Engineer: The target is 4-hydroxybenzoyl-CoA thioesterase from Alicyclobacillus, an enzyme that splits 4-hydroxybenzoyl-CoA into 4-hydroxybenzoate and coenzyme A. The chain may be one domain of the protein. The binder is a 92-residue minibinder.
Target sequence: MKSNTIRYRIRWGDTDAAGIVFYPNYFHWFDMATHEFFRSIGLTVTQLMDEGVVLPILNATSDFKMPLYYDDEVEVRSNISEVRNKSFRIDHVVVRGSDVTGLGSEWRAWVSRTGEKFAAEPIPDYVRELFGH
Starting binder sequence: MTKEEVKQKLTDALQPEVDALAKETGLKFELEVRDNQDESEGKDLVAVWVYRYKDGKITSMMALNLLEYLKDPKDADEFIDLVIDLMDYSFN

The predicted pose of the binder on its target:
Amino acid sequence: MKSNTIRYRIRWGDTDAAGIVFYPNYFHWFDMATHEFFRSIGLTVTQLMDEGVVLPILNATSDFKMPLYYDDEVEVRSNISEVRNKSFRIDHVVVRGSDVTGLGSEWRAWVSRTGEKFAAEPIPDYVRELFGH
Amino acid sequence: MTKEEVKQKLTDALQPEVDALAKETGLKFELEVRDNQDESEGKDLVAVWVYRYKDGKITSMMALNLLEYLKDPKDADEFIDLVIDLMDYSFN
Repeated sequence: MKSNTIRYRIRWGDTDAAGIVFYPNYFHWFDMATHEFFRSIGLTVTQLMDEGVVLPILNATSDFKMPLYYDDEVEVRSNISEVRNKSFRIDHVVVRGSDVTGLGSEWRAWVSRTGEKFAAEPIPDYVRELFGH
Repeated sequence: MTKEEVKQKLTDALQPEVDALAKETGLKFELEVRDNQDESEGKDLVAVWVYRYKDGKITSMMALNLLEYLKDPKDADEFIDLVIDLMDYSFN
């Protein structure tokens, strides 16, 4: 199973006036972690976009376990948990030290340019292999 | 186009569609057109995020990144069309 870990230090821009993380920022971190996952397997999002492939989020969820504060340092651990014909699921675990502070999941489509329109297309076999599936 | 012009064009085109979703469903939707902060994928990316709320909580979302180098208005129009199609798919 392929996985990746990124590290992130909570900034004031991530927090409300009390220094507590505003929860939609979890989804921004998940998106960043997904991009870094693709970089870690040698298939950067920029390279995909240059080839006419985009990976829109079709649905995302999060389970917020503990509050995060300004200057906390977290790890976001990501793995591909399911691969379908034209879509995949990537899961994320947010950890501060030994504490799981949040869980995330994103369903993303494999969308490529066909003529003048983007359309969901089958995920190529080489990509499935890079995912470890 | 400049990055700010792209962001304004996206907002102008997409906000009415997001408002229509809110009217049709009776739920709160939020459009966020923002800079992408993921420096590992390159500078100055623009991203579209659409959130659906129920009872003060996010119940669904979609997002799509746009490369910084989309300089032609036609490229932005194609991206707008894609976002609109995905909104219908994502929230229905």
What does the site look like?

Analyst: It mixes greasy and charged surface. Target helices supply Y23, P24, F27, H28, D31, H35, R39, T46, M49 and D50. Strands add I57, L58, N59, A60, R108, V111, R113 and F118, and loops add V54, P56 and E116. All structures and binding outcomes discussed here are computed, not measured, so whether any design really binds is unknown.

Engineer: Round 1 combines three substitutions in the starting design: Y51L, K57R and E78L. What do the old residues do?

Analyst: On strand 2 of the binder, Y51 hydrogen-bonds to target H28. K57, on strand 3, only grazes Y23, while E78, on helix 3, forms a salt bridge with R113. Together the substitutions are expected to hurt badly, so the start remains the best design so far. The model gives no trustworthy placement for the variant, so there are no new contacts to read. Losing two polar partners may contribute, but the three changes can't be separated.

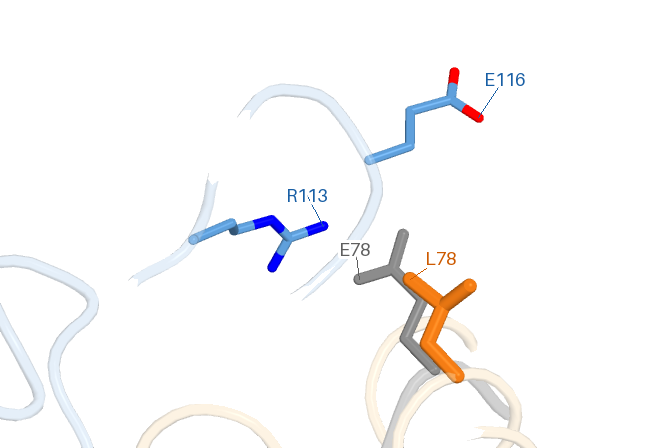
Close-up of E78L on binder helix 3, laid onto the earlier design's pose, with the old side chain gray, the new one orange and target residues R113 and E116 blue. In every panel, a dashed line is a polar contact in that particular model; some don't hold up in repeat predictions, and the text doesn't count them.

Engineer: Round 2 is L64F alone, on strand 3. What does the leucine touch?

Analyst: L64 rests against target V54 and P56. Phenylalanine here is expected to hurt, and the start stays in place. Again the variant has no reliable pose. Both side chains are greasy, so the likelier problem is the size or flat shape of the ring.

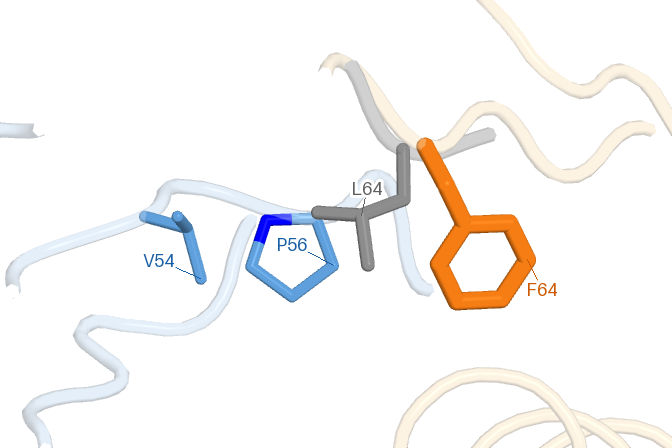
Close-up of L64F, laid onto the earlier design's pose, with target residues V54 and P56.

Engineer: Round 3 is W49L, on strand 2.

Analyst: W49 covers a lot of ground, contacting F27, H28, D31 and I57 on the target. Replacing it is expected to hurt a great deal, and the substitution is dropped. No dependable pose comes back, but leucine is smaller and has no aromatic ring, so it probably can't cover the same surface.

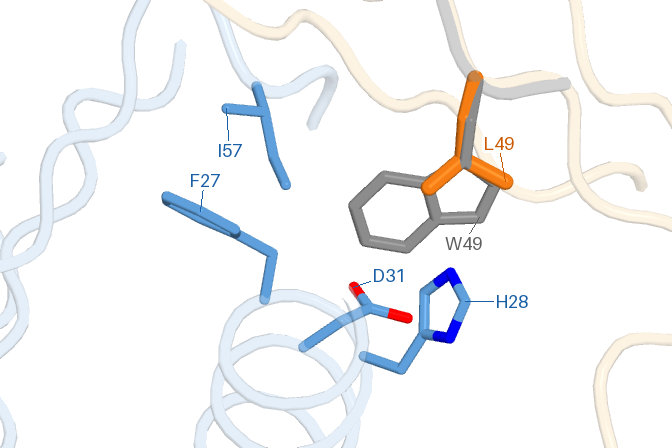
Close-up of W49L, laid onto the earlier design's pose, with target residues F27, H28, D31 and I57.

Engineer: Round 4 pairs M61Q, on strand 3, with L82F, on helix 3.

Analyst: M61 sits against F27 and A60, and L82 against F118. The pair is expected to be strongly harmful, so the start still leads. The new contacts can't be read with confidence. A polar glutamine facing greasy F27 and A60 is a plausible fault, but the round doesn't say which substitution matters more.

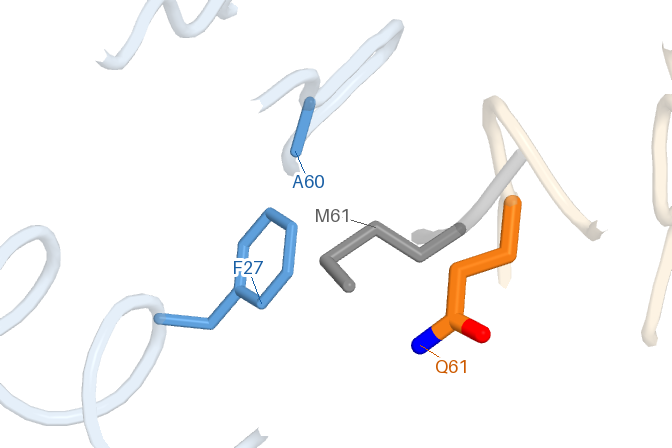
Close-up of M61Q, with target residues F27 and A60.

Engineer: Round 5 returns to position 78 with a single substitution, E78A. The glutamate has its salt bridge with R113. What happens without it?

Analyst: The substitution is expected to help greatly, and E78A becomes the best design so far. A78 now rests on F118. Elsewhere, K43 gains a salt bridge with D50, L45 reaches M49 and Y51 reaches P24, while S40 loses its hydrogen bonds to E36 and R39, and E41 its salt bridge with R39. A small, uncharged side chain probably suits the surface by F118 better than a charged one, even at the cost of a salt bridge.

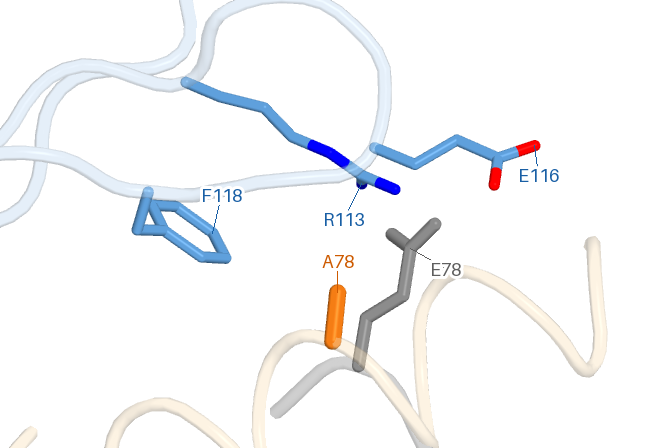
Close-up of E78A, with target residues R113, E116 and F118.

Engineer: Round 6 builds on that with D38N, on strand 1, and K43R, on strand 2.

Analyst: In this design D38 has no lasting contact with the target, and K43 pairs with D50. The prediction hardly moves, so neither substitution is kept. N38 still finds no steady partner. R43 keeps the salt bridge and adds contact with T46, and E41 regains its salt bridge with R39. Keeping the positive charge opposite D50 may be why little changes.

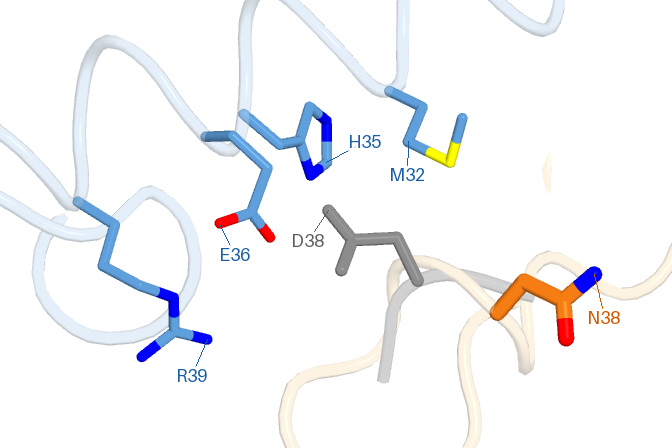
Close-up of D38N, with target residues M32, H35, E36 and R39.

Engineer: Round 7 is L82Y alone. What does L82 touch now?

Analyst: It lies against V111 and F118. Tyrosine is expected to hurt severely, so leucine stays. Yet Y82 touches the same two residues, and E41 even gains a salt bridge with R39. The contacts don't explain the loss; the ring's bulk or its polar hydroxyl may fit poorly.

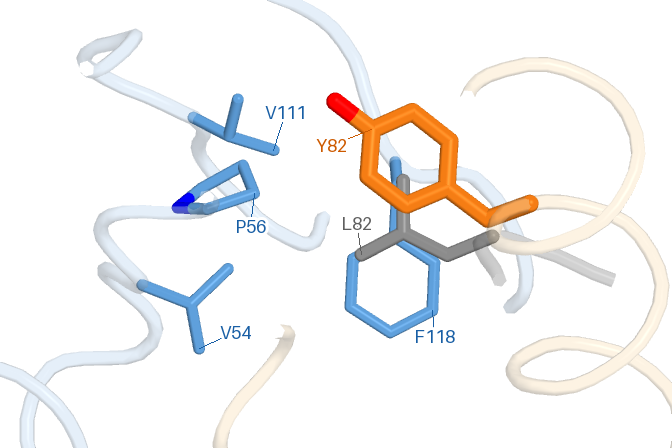
Close-up of L82Y, with target residues V54, P56, V111 and F118.

Engineer: Round 8 joins E32N, on strand 1, to L86F, on helix 3.

Analyst: E32 hydrogen-bonds to H28, and L86 sits on P56. Together the substitutions are expected to hurt badly, and the E78A design still leads. With no trustworthy pose, the cause stays open: the shorter, uncharged asparagine, the larger phenylalanine, or both.

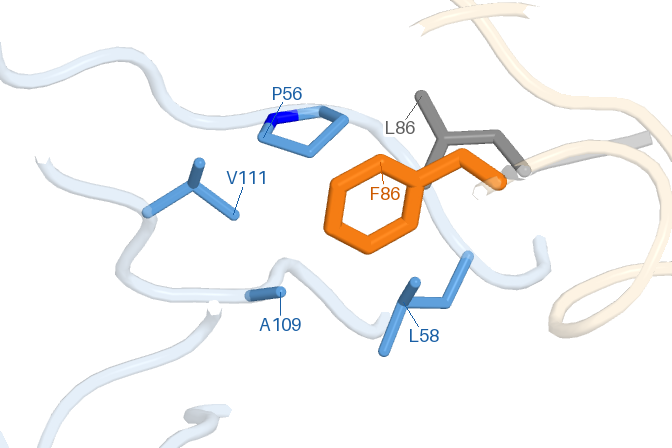
Close-up of L86F, with target residues P56, L58, A109 and V111.

Engineer: Round 9 is Y51W+S60P. What are the starting contacts?

Analyst: Y51 touches P24 and hydrogen-bonds to H28, while S60, on strand 3, has only a glancing contact with N59. The pair is expected to help, and both substitutions are carried forward. W51 now covers P24, F27 and H28, and P60 meets F27 and A60. I58 picks up F22 and a backbone hydrogen bond to Y23 but leaves F27, and M61 gives up I57 and A60. More greasy, aromatic surface against F27 is the likely benefit, though the two substitutions can't be credited separately.

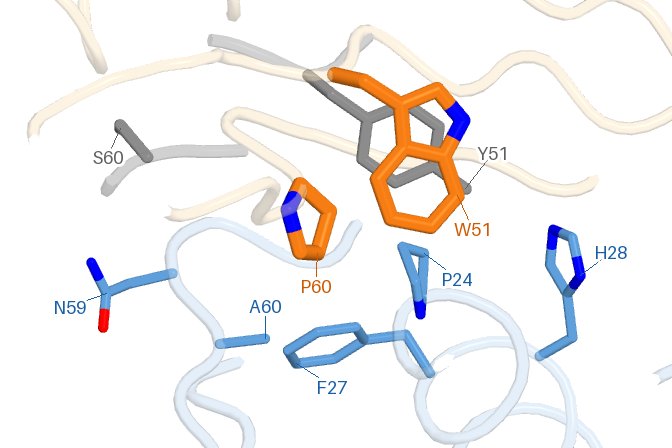
Close-up of Y51W and S60P, with target residues P24, F27, H28, N59 and A60.

Engineer: Round 10 tests W49E+M62F on the new best design.

Analyst: W49 still contacts F27, H28, D31 and I57, and M62, on strand 3, just brushes I57. The combination is expected to do great harm and goes no further. E49 keeps only a hydrogen bond to H28, and F62 touches I57 as lightly as before. Also gone are E32's bond to H28, I58's contact with F22 and K74's salt bridge with E116. Putting a charge where a broad aromatic ring met F27 and I57 is the likeliest problem.

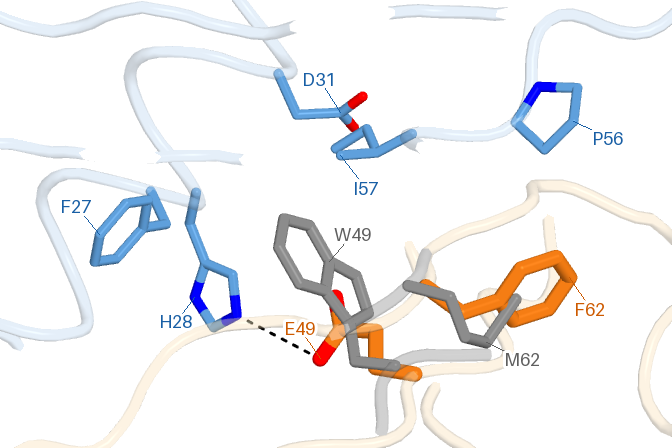
Close-up of W49E and M62F, with target residues F27, H28, D31, P56 and I57.

Engineer: Round 11 is D85E, on helix 3.

Analyst: D85 has no settled target contact. The substitution is expected to make almost no difference, so it isn't adopted. E85 just reaches F118, N36 gains a hydrogen bond to D31, and E41 lies against R39. The charge is unchanged, which fits the flat result.

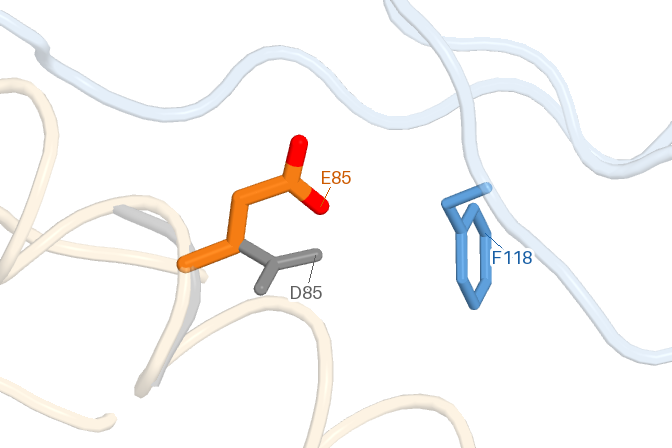
Close-up of D85E, with target residue F118.

Engineer: Round 12 is S90T, near the end of the same helix.

Analyst: S90 makes slight contact with L58. Threonine is predicted to leave binding about where it was, and serine stays. T90 does sit more firmly on L58, but one extra methyl group is a small change.

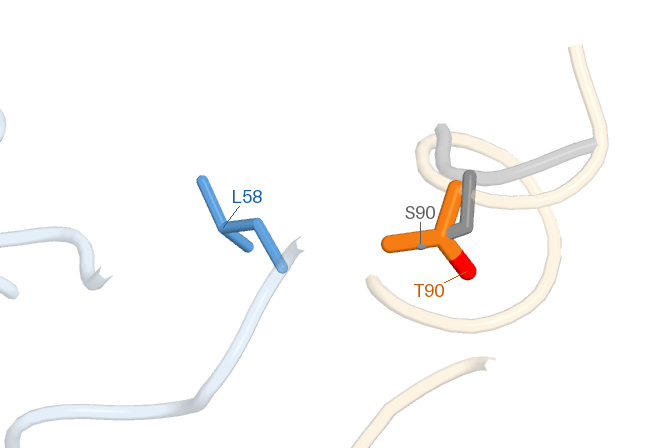
Close-up of S90T, with target residue L58.

Engineer: Round 13 is A63Y, on strand 3, with D75E, on helix 3.

Analyst: A63 touches I57 and shares a backbone-to-backbone hydrogen bond with it; D75 forms a salt bridge with R113. The pair is expected to hurt, so the best design is unchanged. E75 keeps its salt bridge, but Y63 moves to P56 and loses both links to I57. N65 loses D31 and H35, and A78 loses F118. Tyrosine's bulk may be too much for the space alanine fills.

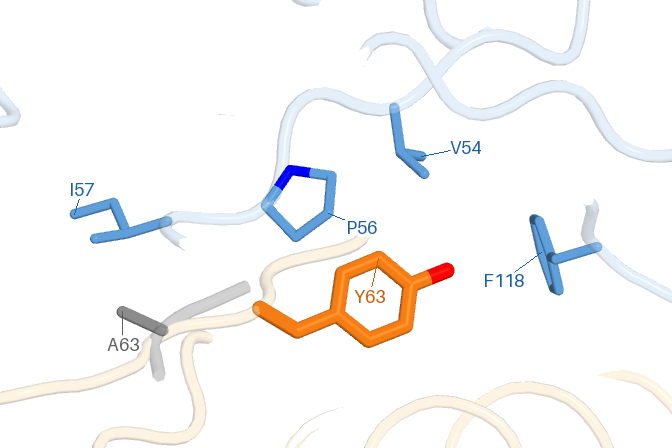
Close-up of A63Y, with target residues V54, P56, I57 and F118.

Engineer: Round 14 has three substitutions: R34E on strand 1, E41D in a loop and D75G on helix 3.

Analyst: R34 lies against H28, E41 pairs with R39, and D75 pairs with R113. The set is expected to help, and all three substitutions join the best design so far. E34 only skims H28, D41 hydrogen-bonds to T46, and G75 has no steady contact. M62 takes over the backbone pairing and contact with I57 that A63 had, and L64 now meets M49. I58 loses F22. Two salt bridges disappear, so the direct swaps don't explain the gain; the new M62 and L64 contacts may.

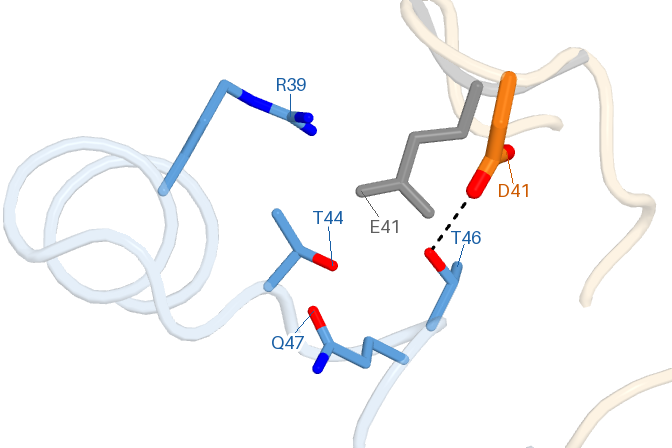
Close-up of E41D, with target residues R39, T44, T46 and Q47.

Engineer: Round 15 is T59S+L66D+F91Y, with the first two on strand 3 and the last on helix 3.

Analyst: T59 has only a light contact with A60, L66 lies across T46, M49 and D50, and F91 has no lasting contact. The trio is expected to hurt and is set aside. S59 and Y91 behave like their predecessors, but D66 ends up near D50, and D38 loses T46. Two like charges close together, in place of greasy contact, are the probable fault.

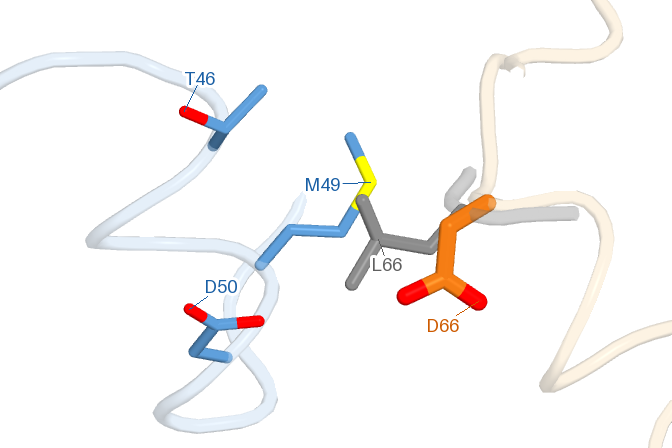
Close-up of L66D, with target residues T46, M49 and D50.

Engineer: Round 16 changes strand 3 at three places: I58L, M61Q and L64H.

Analyst: I58 sits on P24, M61 lightly meets I57, and L64 rests on M49. Changing all three is expected to be very damaging, so none is kept. The model can't place the variant reliably. Two of the substitutions put polar groups where greasy ones were, which may matter most, but the round can't isolate them.

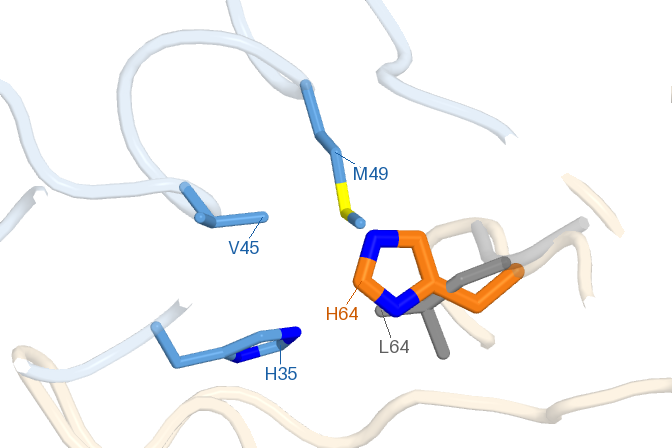
Close-up of L64H, laid onto the earlier design's pose, with target residues H35, V45 and M49.

Engineer: Round 17 is E34R+N65Q, which restores the starting arginine at 34.

Analyst: E34 skims H28, and N65 has faint contacts with M49, V54 and F118. The predicted effect is close to nil, so E34 and N65 remain. R34 both hydrogen-bonds to H28 and lies against it, Q65 matches N65, and L66 loses T46. The gain at H28 may simply be offset by that loss.

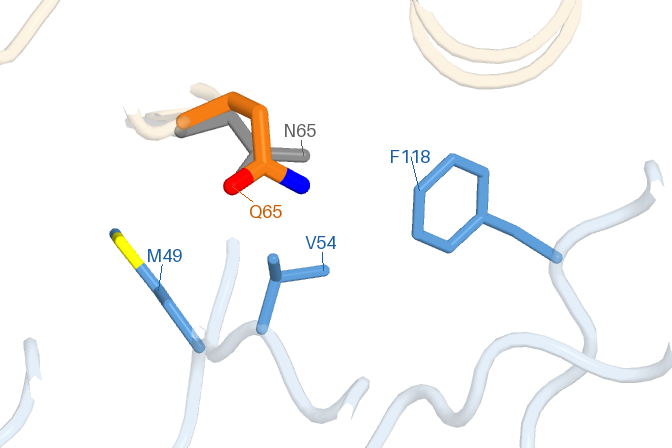
Close-up of N65Q, with target residues M49, V54 and F118.

Engineer: Round 18 is I58F+L66E+L82D.

Analyst: I58 touches P24; L66 touches T46, M49 and D50; L82 touches V111 and F118. The combination is expected to hurt severely, and the round 14 design stands. There is no reliable pose to inspect, but two new negative charges on greasy positions, one of them near D50, are a likely cause.

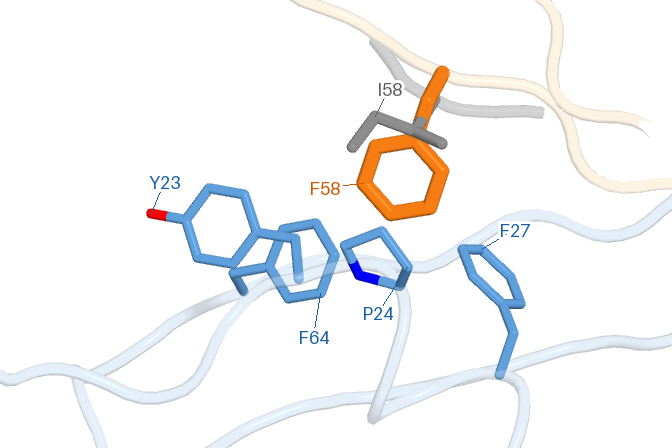
Close-up of I58F, laid onto the earlier design's pose, with target residues Y23, P24 and F27 and residue F64.

Engineer: That is the last round. Which design comes out on top?

Analyst: The round 14 design, which carries E78A, Y51W, S60P, R34E, E41D and D75G. It is predicted to bind far better than the start.
Final binder sequence: MTKEEVKQKLTDALQPEVDALAKETGLKFELEVEDNQDESDGKDLVAVWVWRYKDGKITPMMALNLLEYLKDPKGADAFIDLVIDLMDYSFN

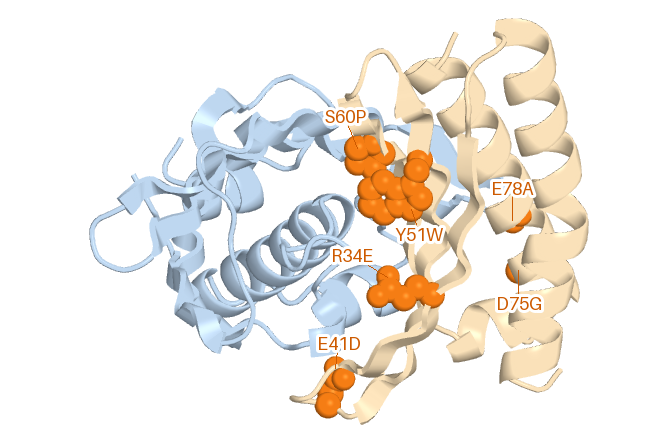
The whole final complex, with the target pale blue, the binder pale orange and the side chains that differ from the start shown as orange spheres.

Engineer: What does this target want from a binder?

Analyst: The predictions favor broad aromatic side chains facing F27 and H28. W49 is the clearest case, since leucine alone is expected to hurt badly there. W51 looks useful too, though it arrives together with P60.

Along strand 3, they favor greasy side chains of the right size. L64 is better than phenylalanine, and L66 should stay uncharged near D50, though both acidic versions come in combinations. I58 and M61 are best left alone, with the same caution.

On helix 3, a small A78 beside F118 is strongly favored over glutamate, and L82 over tyrosine. L86 on P56 probably belongs with them, but its only test is shared with E32N.

Charge suits the rim: K43 pairs with D50, K74 with E116 and D38 with R39. Not every salt bridge earns its place, as E78A shows. Positions 85 and 90 tolerate close relatives. What to avoid is charge on the greasy patches, negative charge beside D50, and extra bulk where a leucine already fits.